Antibody Fv design against a DUF2188 domain-containing protein

The target is a DUF2188 domain-containing protein from an Actinomycetes bacterium.

Target sequence: MNDLDQANRYLVRVERARDGWEVRILDPHGSVVWTRHCSGEAEARTFASTVRQHVYWLSSEKFREYYRLDGDQVAGEAD

Starting Fv, numbered sequentially along each chain: VH: QVQLVQSGAEVKKPGSSVKVSCKASGGTFSSYLFGWVRQAPGQGLEWMGVIDPEDDKTDYPQRFQGRVTITADESTATAYMELRSLRSDDTAVYYCARDSVELGVPPVLAYWGQGTLVTVSS VL: DIQMTQSPSSLSASVGDRVTITCRASDMITFFLNWYQHKPGEAPKLLIYSADNLHTGVPSRFSGSGSGTDFTLTINNLQPEDFATYYCQQDFNFRFSFGGGTKVEIK

Co-folded model of the target and the binder:
């Protein structure tokens, strides 16, 4: 039995944006499903580290609920 | 309606163990994280650890590693905290708390039990 | 582990006062900071989550601010029911930690 059957497979990327930085969550298919704008690189990297802890700790079902993700569609930003 | 109801006060001798229960209602038990916090007389709040009932994943602060075990029973919607090798400085009020997924990220402990006084004395 | 340092440890104030409590994290936590009110014989009560969001049912005289490492809880127009101990708590990671508390006492 795979002990990671409920393993969260979302990905987190930090990207430079026109007016700052973004933290992006990608679904397992590679689609961006969540974004958060950050004014600086340090803020974005720090926030992304917490999101990666959530990916590690939470099942994909809980993670979707916390971030209000709508499956494999490009969802609006949480908030 | 979220409600966390804890077991009653206990008096224990040094060297023994205590297991406090926290029965949850309101929502699906395995959908939430449960944490434990204590407060000794005259002291602040102290984090003891967390459980995810979905997969029984736990995490404990270093000072409690080896002494605390947090468990969950989905069939009774009850979380448990067991503290072993009790000392007099373990006398405290012990609280369970549940996260509030609706507040978003991160897991925010919005719902609390009434507290359980554990007194450790010889 | 991330240590949270609250200031002051206690303060005296009168009804109607504005009080300010500060909290400093030992590491960058962005906005992963909550505030709790705690009265003897009661469970802790969530006031503010994610640095500046007012929890449902909490009076608007409470507000939070800050990000990074330095955070502030402000109580405007202090009321008799606000005399309590206040705690900050970080949830940047799952090893949550609390500040030492600030006791707000009647002058």
């Amino acid at each position: 039995m795979n002990d990671l059957d409920q393993a969260n497979r979302y990905l987190v990327r930090v990207e430079r944006a026109r007016d700052g930085w973004e933290v992006r969550i990608l679904d397992p298919h590679g689609s961006v499903v969540w974004t958060r704008h950050c004014s600086g690189e340090a803020e974005a990297r720090t926030f992304a580290s917490t999101v990666r802890q959530h990916v590690y700790w939470l099942s994909s079902e809980k993670f979707r609920e916390y971030y209000r993700l709508d499956g494999d569609q490009v969802a609006g930003e949480a908030d | 309606q979220v409600q966390l109801v804890q077991s009653g006060a206990e008096v224990k001798k040094p060297g023994s163990s205590v297991k406090v229960s926290c029965k949850a209602s309101g929502g699906t038990f395995s959908s939430y994280l449960f944490g434990w916090v204590r407060q000794a007389p005259g002291q602040g709040l102290e984090w003891m650890g967390v459980i995810d009932p979905e997969d029984d994943k736990t995490d404990y602060p270093q000072r409690f590693q080896g002494r605390v075990t947090i468990t969950a029973d989905e069939s009774t919607a009850t979380a448990y905290m067991e503290l072993r090798s009790l000392r007099s400085d373990d006398t405290a009020v012990y609280y369970c708390a549940r996260d509030s997924v609706e507040l978003g990220v991160p897991p925010v402990l919005a719902y609390w039990g009434q507290g359980t006084l554990v007194t450790v004395s010889s | 582990d991330i240590q949270m340092t609250q200031s002051p440890s206690s303060l005296s104030a009168s009804v109607g006062d504005r009080v300010t409590i500060t909290c400093r994290a030992s590491d960058m936590i962005t906005f992963f900071l909550n505030w709790y009110q705690h009265k003897p014989g009661e469970a802790p009560k969530l006031l503010i989550y994610s640095a500046d969001n007012l929890h449902t049912g909490v009076p608007s005289r409470f507000s939070g601010s800050g990000s990074g490492t330095d955070f502030t809880l402000t109580i405007n127009n202090l009321q008799p029911e606000d005399f309590a101990t206040y705690y900050c708590q970080q949830d940047f990671n799952f090893r949550f930690s609390f500040g030492g508390g600030t006791k707000v006492e009647i002058k």

All structures and binding outcomes here are computed predictions, and none comes from an experiment.

The first design combines light Phe32→Tyr, Asn93→Ser and Phe94→Glu, and predicted affinity falls far below that of the start, which remains the running best. Originally, light Phe32 rests on target Phe47 and Thr50, light Asn93 grazes target Gln53, and light Phe94 lies against target His54 and Trp57. The mutant cannot be placed reliably. Swapping a packed ring for a charge is a plausible cause, though no mutation is isolated.

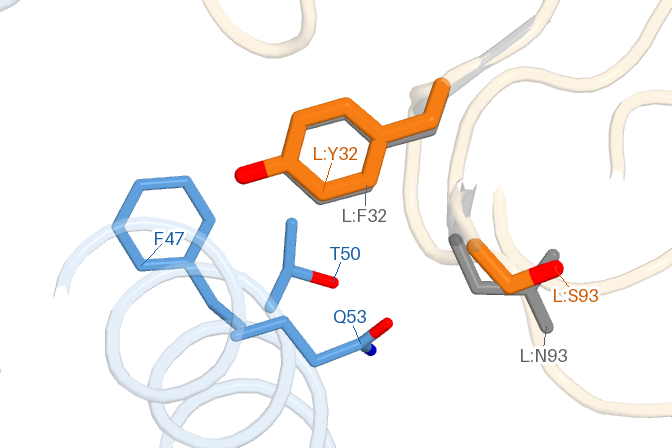
Light Phe32→Tyr and Asn93→Ser overlaid on the earlier pose, with old side chains gray, new ones orange, and target Phe47, Thr50 and Gln53 blue. Throughout, dashed lines are the polar contacts of just the one model drawn; the discussion ignores those that don't recur across predictions.

Heavy Asp99→Leu with light Phe32→Val underperforms badly in silico and yields no dependable pose. Leucine in CDR-H3 cannot make the aspartate's hydrogen bond to target Tyr66, and valine in CDR-L1 offers target Phe47 less surface than a ring does. Either loss could matter.

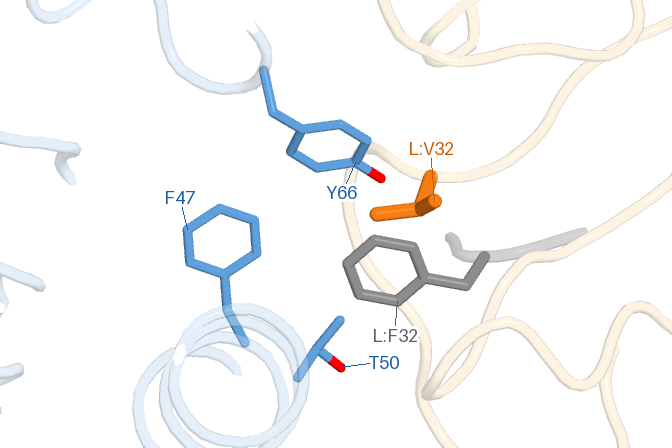
Light Phe32→Val with target Phe47, Thr50 and Tyr66.

For heavy Glu54→Gln, Lys57→Ser and Pro107→Asp, the predicted effect is strongly negative. In the running best, heavy Glu54 hydrogen-bonds to target Ser59 and forms a salt bridge with target Lys62, while heavy Lys57 and Pro107 lean on target Trp57 and Tyr66, respectively. The new contacts are uncertain, but the mutations probably cost both a charge pair and nonpolar packing.

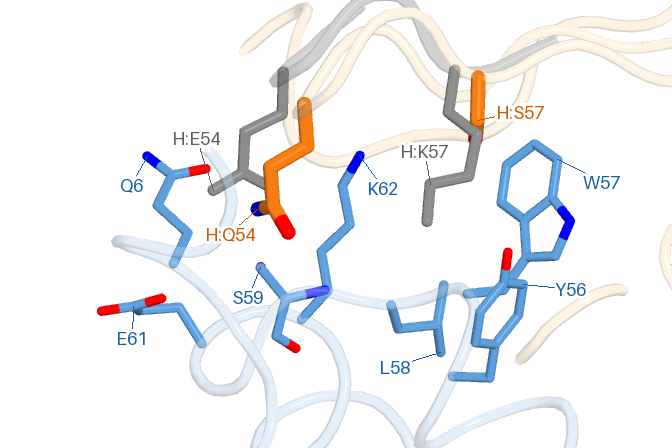
Heavy Glu54→Gln and Lys57→Ser overlaid on the earlier pose, near target Trp57, Ser59 and Lys62.

With heavy Asp52→Tyr, heavy Asp99→Leu and light Phe32→Gly, predicted affinity falls steeply, and no trustworthy complex emerges. Heavy Asp52 in CDR-H2 normally sits against target Trp57 and pairs with target Lys62. Tyrosine is bulky and lacks that charge, while the other mutations again remove the side chains that meet target Tyr66 and Phe47.

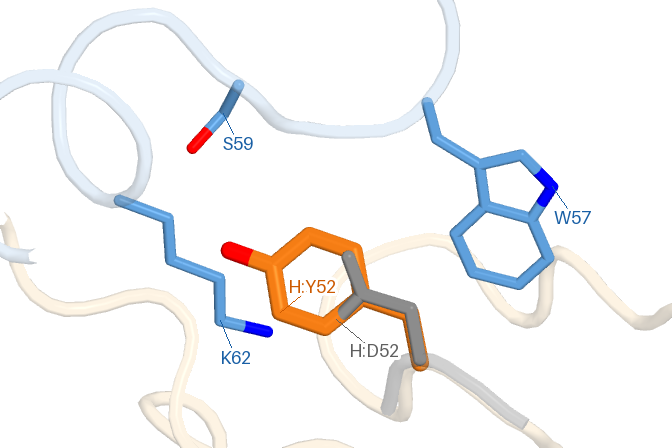
Heavy Asp52→Tyr overlaid on the earlier pose, beside target Trp57, Ser59 and Lys62.

Heavy Asp55→Asn with light Phe92→Leu outperforms the start in silico and becomes the running best. Heavy Asp55 has no stable partner, whereas asparagine, whose amide can donate a hydrogen bond, engages the backbone of target Trp57. Light Leu92 in CDR-L3 gives up packing on target Thr50 but keeps its backbone hydrogen bond there and its contact with target Thr46. Heavy Lys57 also gains target Tyr56, and light Phe94 gains target Gln53. The two mutations' contributions cannot be separated.

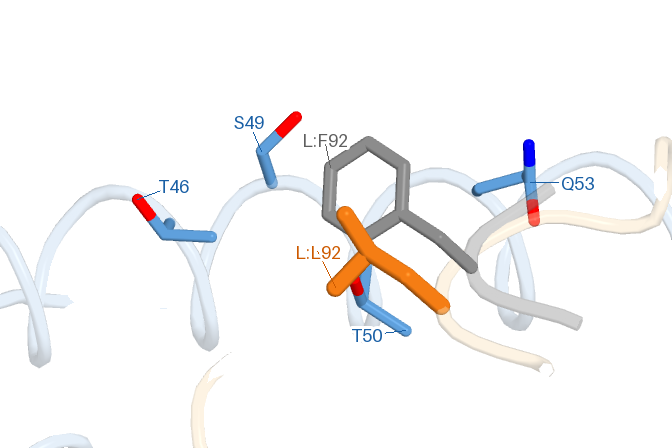
Light Phe92→Leu with target Thr46, Ser49, Thr50 and Gln53.

On adding heavy Phe34→Tyr, light Thr30→Leu and light Asn93→Thr, predicted affinity rises, and all three are carried forward. Light Leu30 meets the same target residues as the threonine, Glu43, Thr46 and Phe47, and may cover their nonpolar parts better. Heavy residue 34 still has no steady contact, light residue 93 still only brushes target Gln53, and light Met28 loses target Thr46, so the source of the gain is unclear.

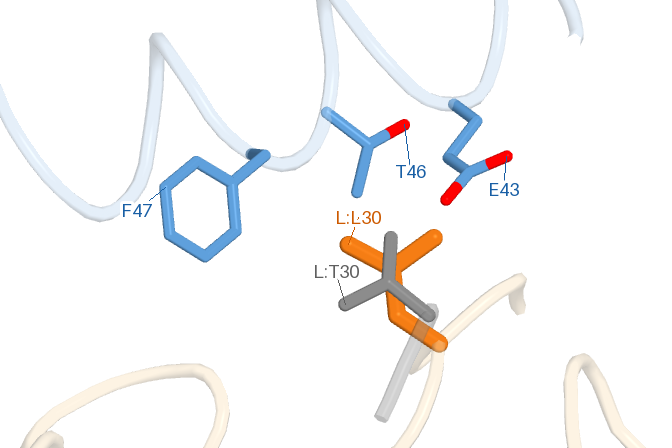
Light Thr30→Leu with target Glu43, Thr46 and Phe47.

Heavy Tyr32→Asp and Val108→Ile have a large negative predicted effect. Heavy residue 32 only skims target Lys62 in either form, and heavy residue 108 has no lasting contact. Elsewhere, heavy Lys57 leaves target Tyr56, and heavy Glu102 loses its backbone hydrogen bond to target Arg68, which suggests an indirect shift in the loops.

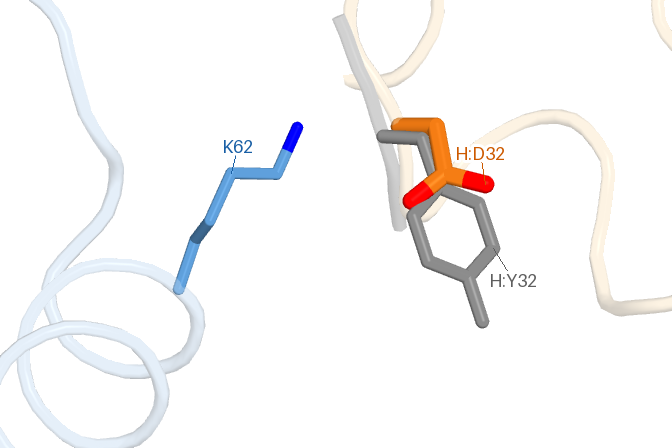
Heavy Tyr32→Asp near target Lys62.

Heavy Val101→Ile with light Asp52→Ser leaves predicted affinity about level, and neither is kept. Isoleucine lies on target Glu65 and Tyr66 as valine does, though without the backbone hydrogen bond to target Arg68. Light residue 52, in CDR-L2, makes no consistent contact either way.

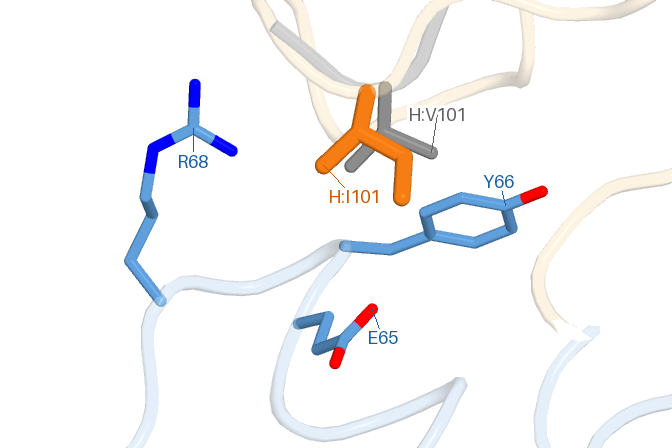
Heavy Val101→Ile with target Glu65, Tyr66 and Arg68.

The design carrying heavy Glu102→Ile and light Thr93→Val underperforms the running best in silico by a wide margin. Heavy Ile102 preserves the backbone bond to target Arg68, and light Val93 settles against target Gln53. However, light Leu92 shifts its packing from target Thr46 to Thr50 and loses its backbone bond to the latter, while heavy Asp59 loses target Trp57. These losses may outweigh the added packing, which includes light Met28 returning to target Thr46.

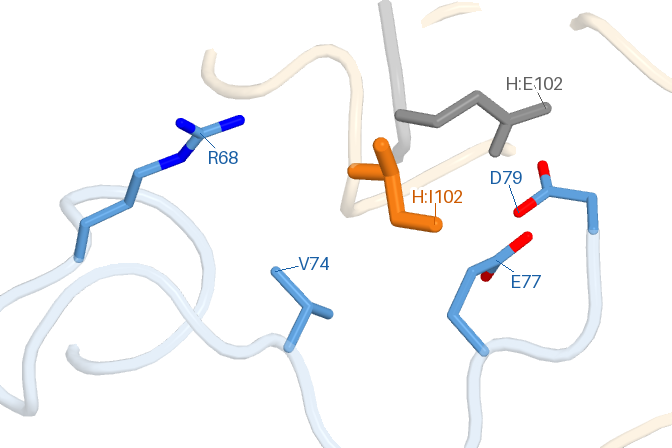
Heavy Glu102→Ile with target Arg68, Val74, Glu77 and Asp79.

When heavy Tyr32→Asp, Val101→Ile and Glu102→Arg come together, predicted affinity falls. Heavy Arg102 forms a salt bridge with target Glu65, but heavy Ile101 no longer holds against target Glu65 and Tyr66, and both backbone bonds to target Arg68 disappear. Heavy residue 32 stays at the fringe of target Lys62. The new charge pair apparently fails to compensate.

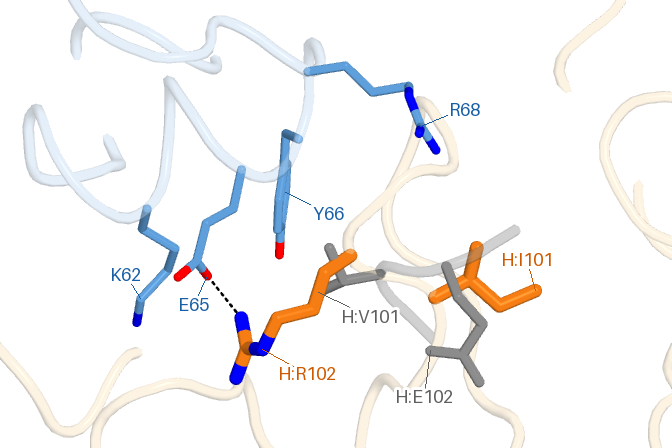
Heavy Val101→Ile and Glu102→Arg with target Lys62, Glu65, Tyr66 and Arg68.

The predicted effect of heavy Ser31→Asp and Thr58→Met is roughly neutral, so the running best stands. Before and after, these positions make only glancing contact with target Lys62 and Trp57, respectively. Placing an acid near the lysine does not produce a salt bridge here.

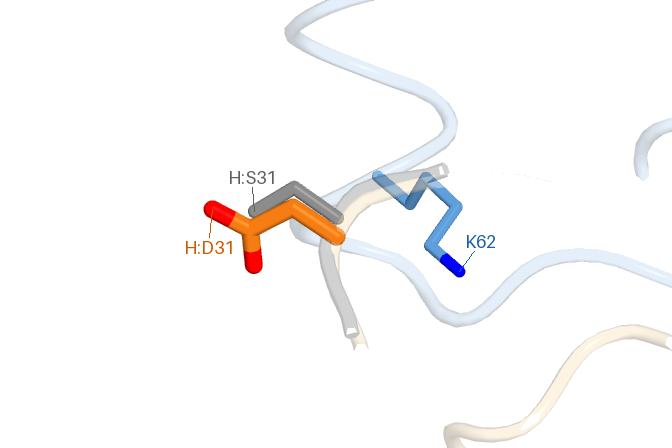
Heavy Ser31→Asp near target Lys62.

With heavy Lys57→Gly and light Leu92→Gly, predicted affinity falls sharply, and the binding mode is unresolved. Glycine removes the long side chain lying along target Tyr56 and Trp57 and the branched one on target Thr46. It may also loosen the light backbone that hydrogen-bonds to target Thr50 and Gln53.

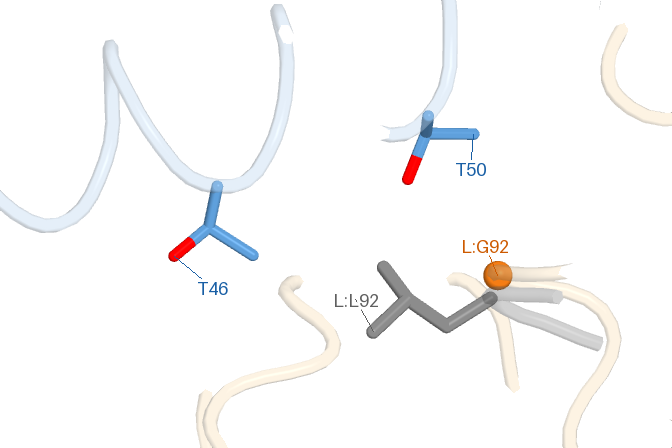
Light Leu92→Gly with target Thr46 and Thr50.

Light Phe32→Trp with light Leu92→Val underperforms in silico. The larger ring reaches the same target Phe47 and Thr50 without finding a new partner. The shorter valine keeps the backbone bond to target Thr50 but loses the one to target Gln53, along with its packing on target Thr46. Light Met28 picks up that threonine, seemingly without making up the difference.

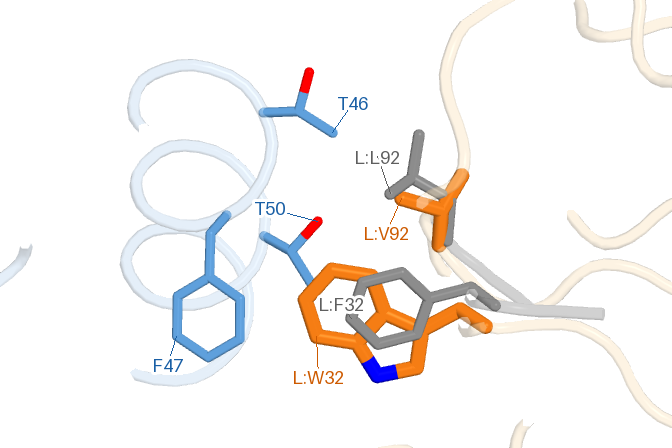
Light Leu92→Val and Phe32→Trp with target Thr46, Phe47 and Thr50.

For heavy Asp56→Gly and Pro107→Leu, the predicted effect is positive, and both join the running best. Neither new residue has a steady target contact, and the proline's contact with target Tyr66 is lost. Instead, heavy Asp99 now packs against that tyrosine and heavy Pro106 reaches target Leu58. Adding a glycine and removing a proline both free the backbone, which may let neighbouring residues seat better, although light Leu92 loses its bond to target Gln53.

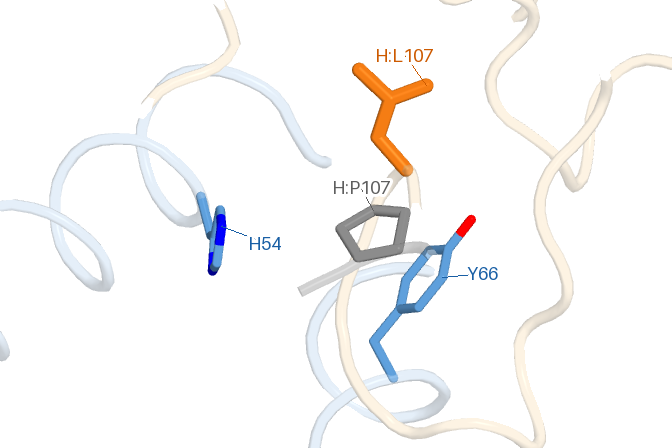
Heavy Pro107→Leu with target His54 and Tyr66.

Heavy Val101→Ile and Leu109→Ile together have a negative predicted effect and are not kept. Heavy Ile101 retains target Glu65 and Tyr66 and adds a backbone bond to target Arg68, heavy Pro106 gains target Tyr67, and heavy residue 109 still has no stable partner. The contacts do not explain the decline.

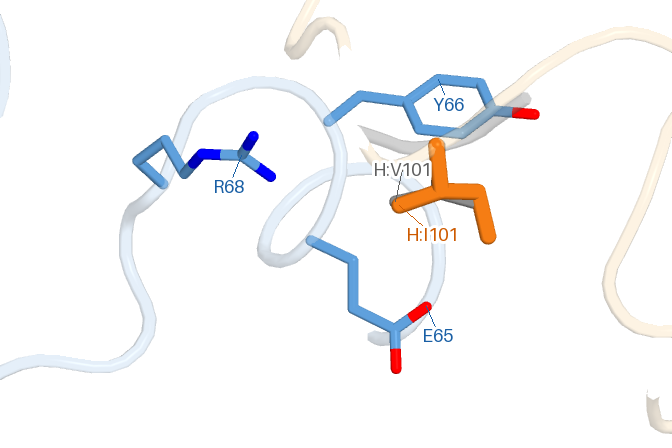
Heavy Val101→Ile beside target Glu65, Tyr66 and Arg68.

The best design overall carries heavy Phe34→Tyr, Asp55→Asn, Asp56→Gly and Pro107→Leu, with light Thr30→Leu, Phe92→Leu and Asn93→Thr. It far outperforms the start in silico, and its interface is modelled with confidence.

Final sequence: VH: QVQLVQSGAEVKKPGSSVKVSCKASGGTFSSYLYGWVRQAPGQGLEWMGVIDPENGKTDYPQRFQGRVTITADESTATAYMELRSLRSDDTAVYYCARDSVELGVPLVLAYWGQGTLVTVSS VL: DIQMTQSPSSLSASVGDRVTITCRASDMILFFLNWYQHKPGEAPKLLIYSADNLHTGVPSRFSGSGSGTDFTLTINNLQPEDFATYYCQQDLTFRFSFGGGTKVEIK

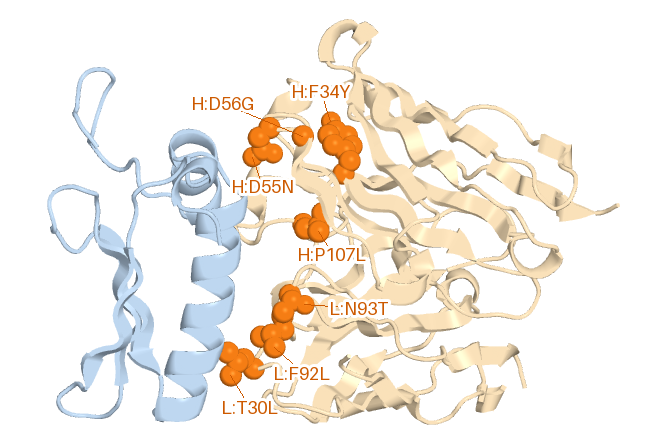
The whole final complex, with the target pale blue, the binder pale orange and side chains that differ from the start as orange spheres.

On the light chain, the predictions favor sizeable nonpolar side chains along the target's helical surface from Glu43 to Trp57: leucine at light 30 and 92, and phenylalanine at light 31, 32 and 94. On the heavy chain, they favor acids at 52 and 54 facing target Lys62, an amide at 55 for the backbone of target Trp57, and a long side chain at 57 across target Tyr56 and Trp57. In CDR-H3, the preferred arrangement gathers heavy Asp99, Val101 and Pro106 around target Tyr66 and keeps a backbone bond to target Arg68. Heavy Gly56 and Leu107 are favored as a pair, probably indirectly.

The predictions argue against shrinking the packed residues or making the nonpolar ones charged, removing the acids that meet target Lys62 and Tyr66, and trading backbone hydrogen bonds for new side-chain contacts. Both designs with aspartate at heavy 32 also underperform in silico. Because every design changes several residues, these preferences are firmer for combinations than for any single position.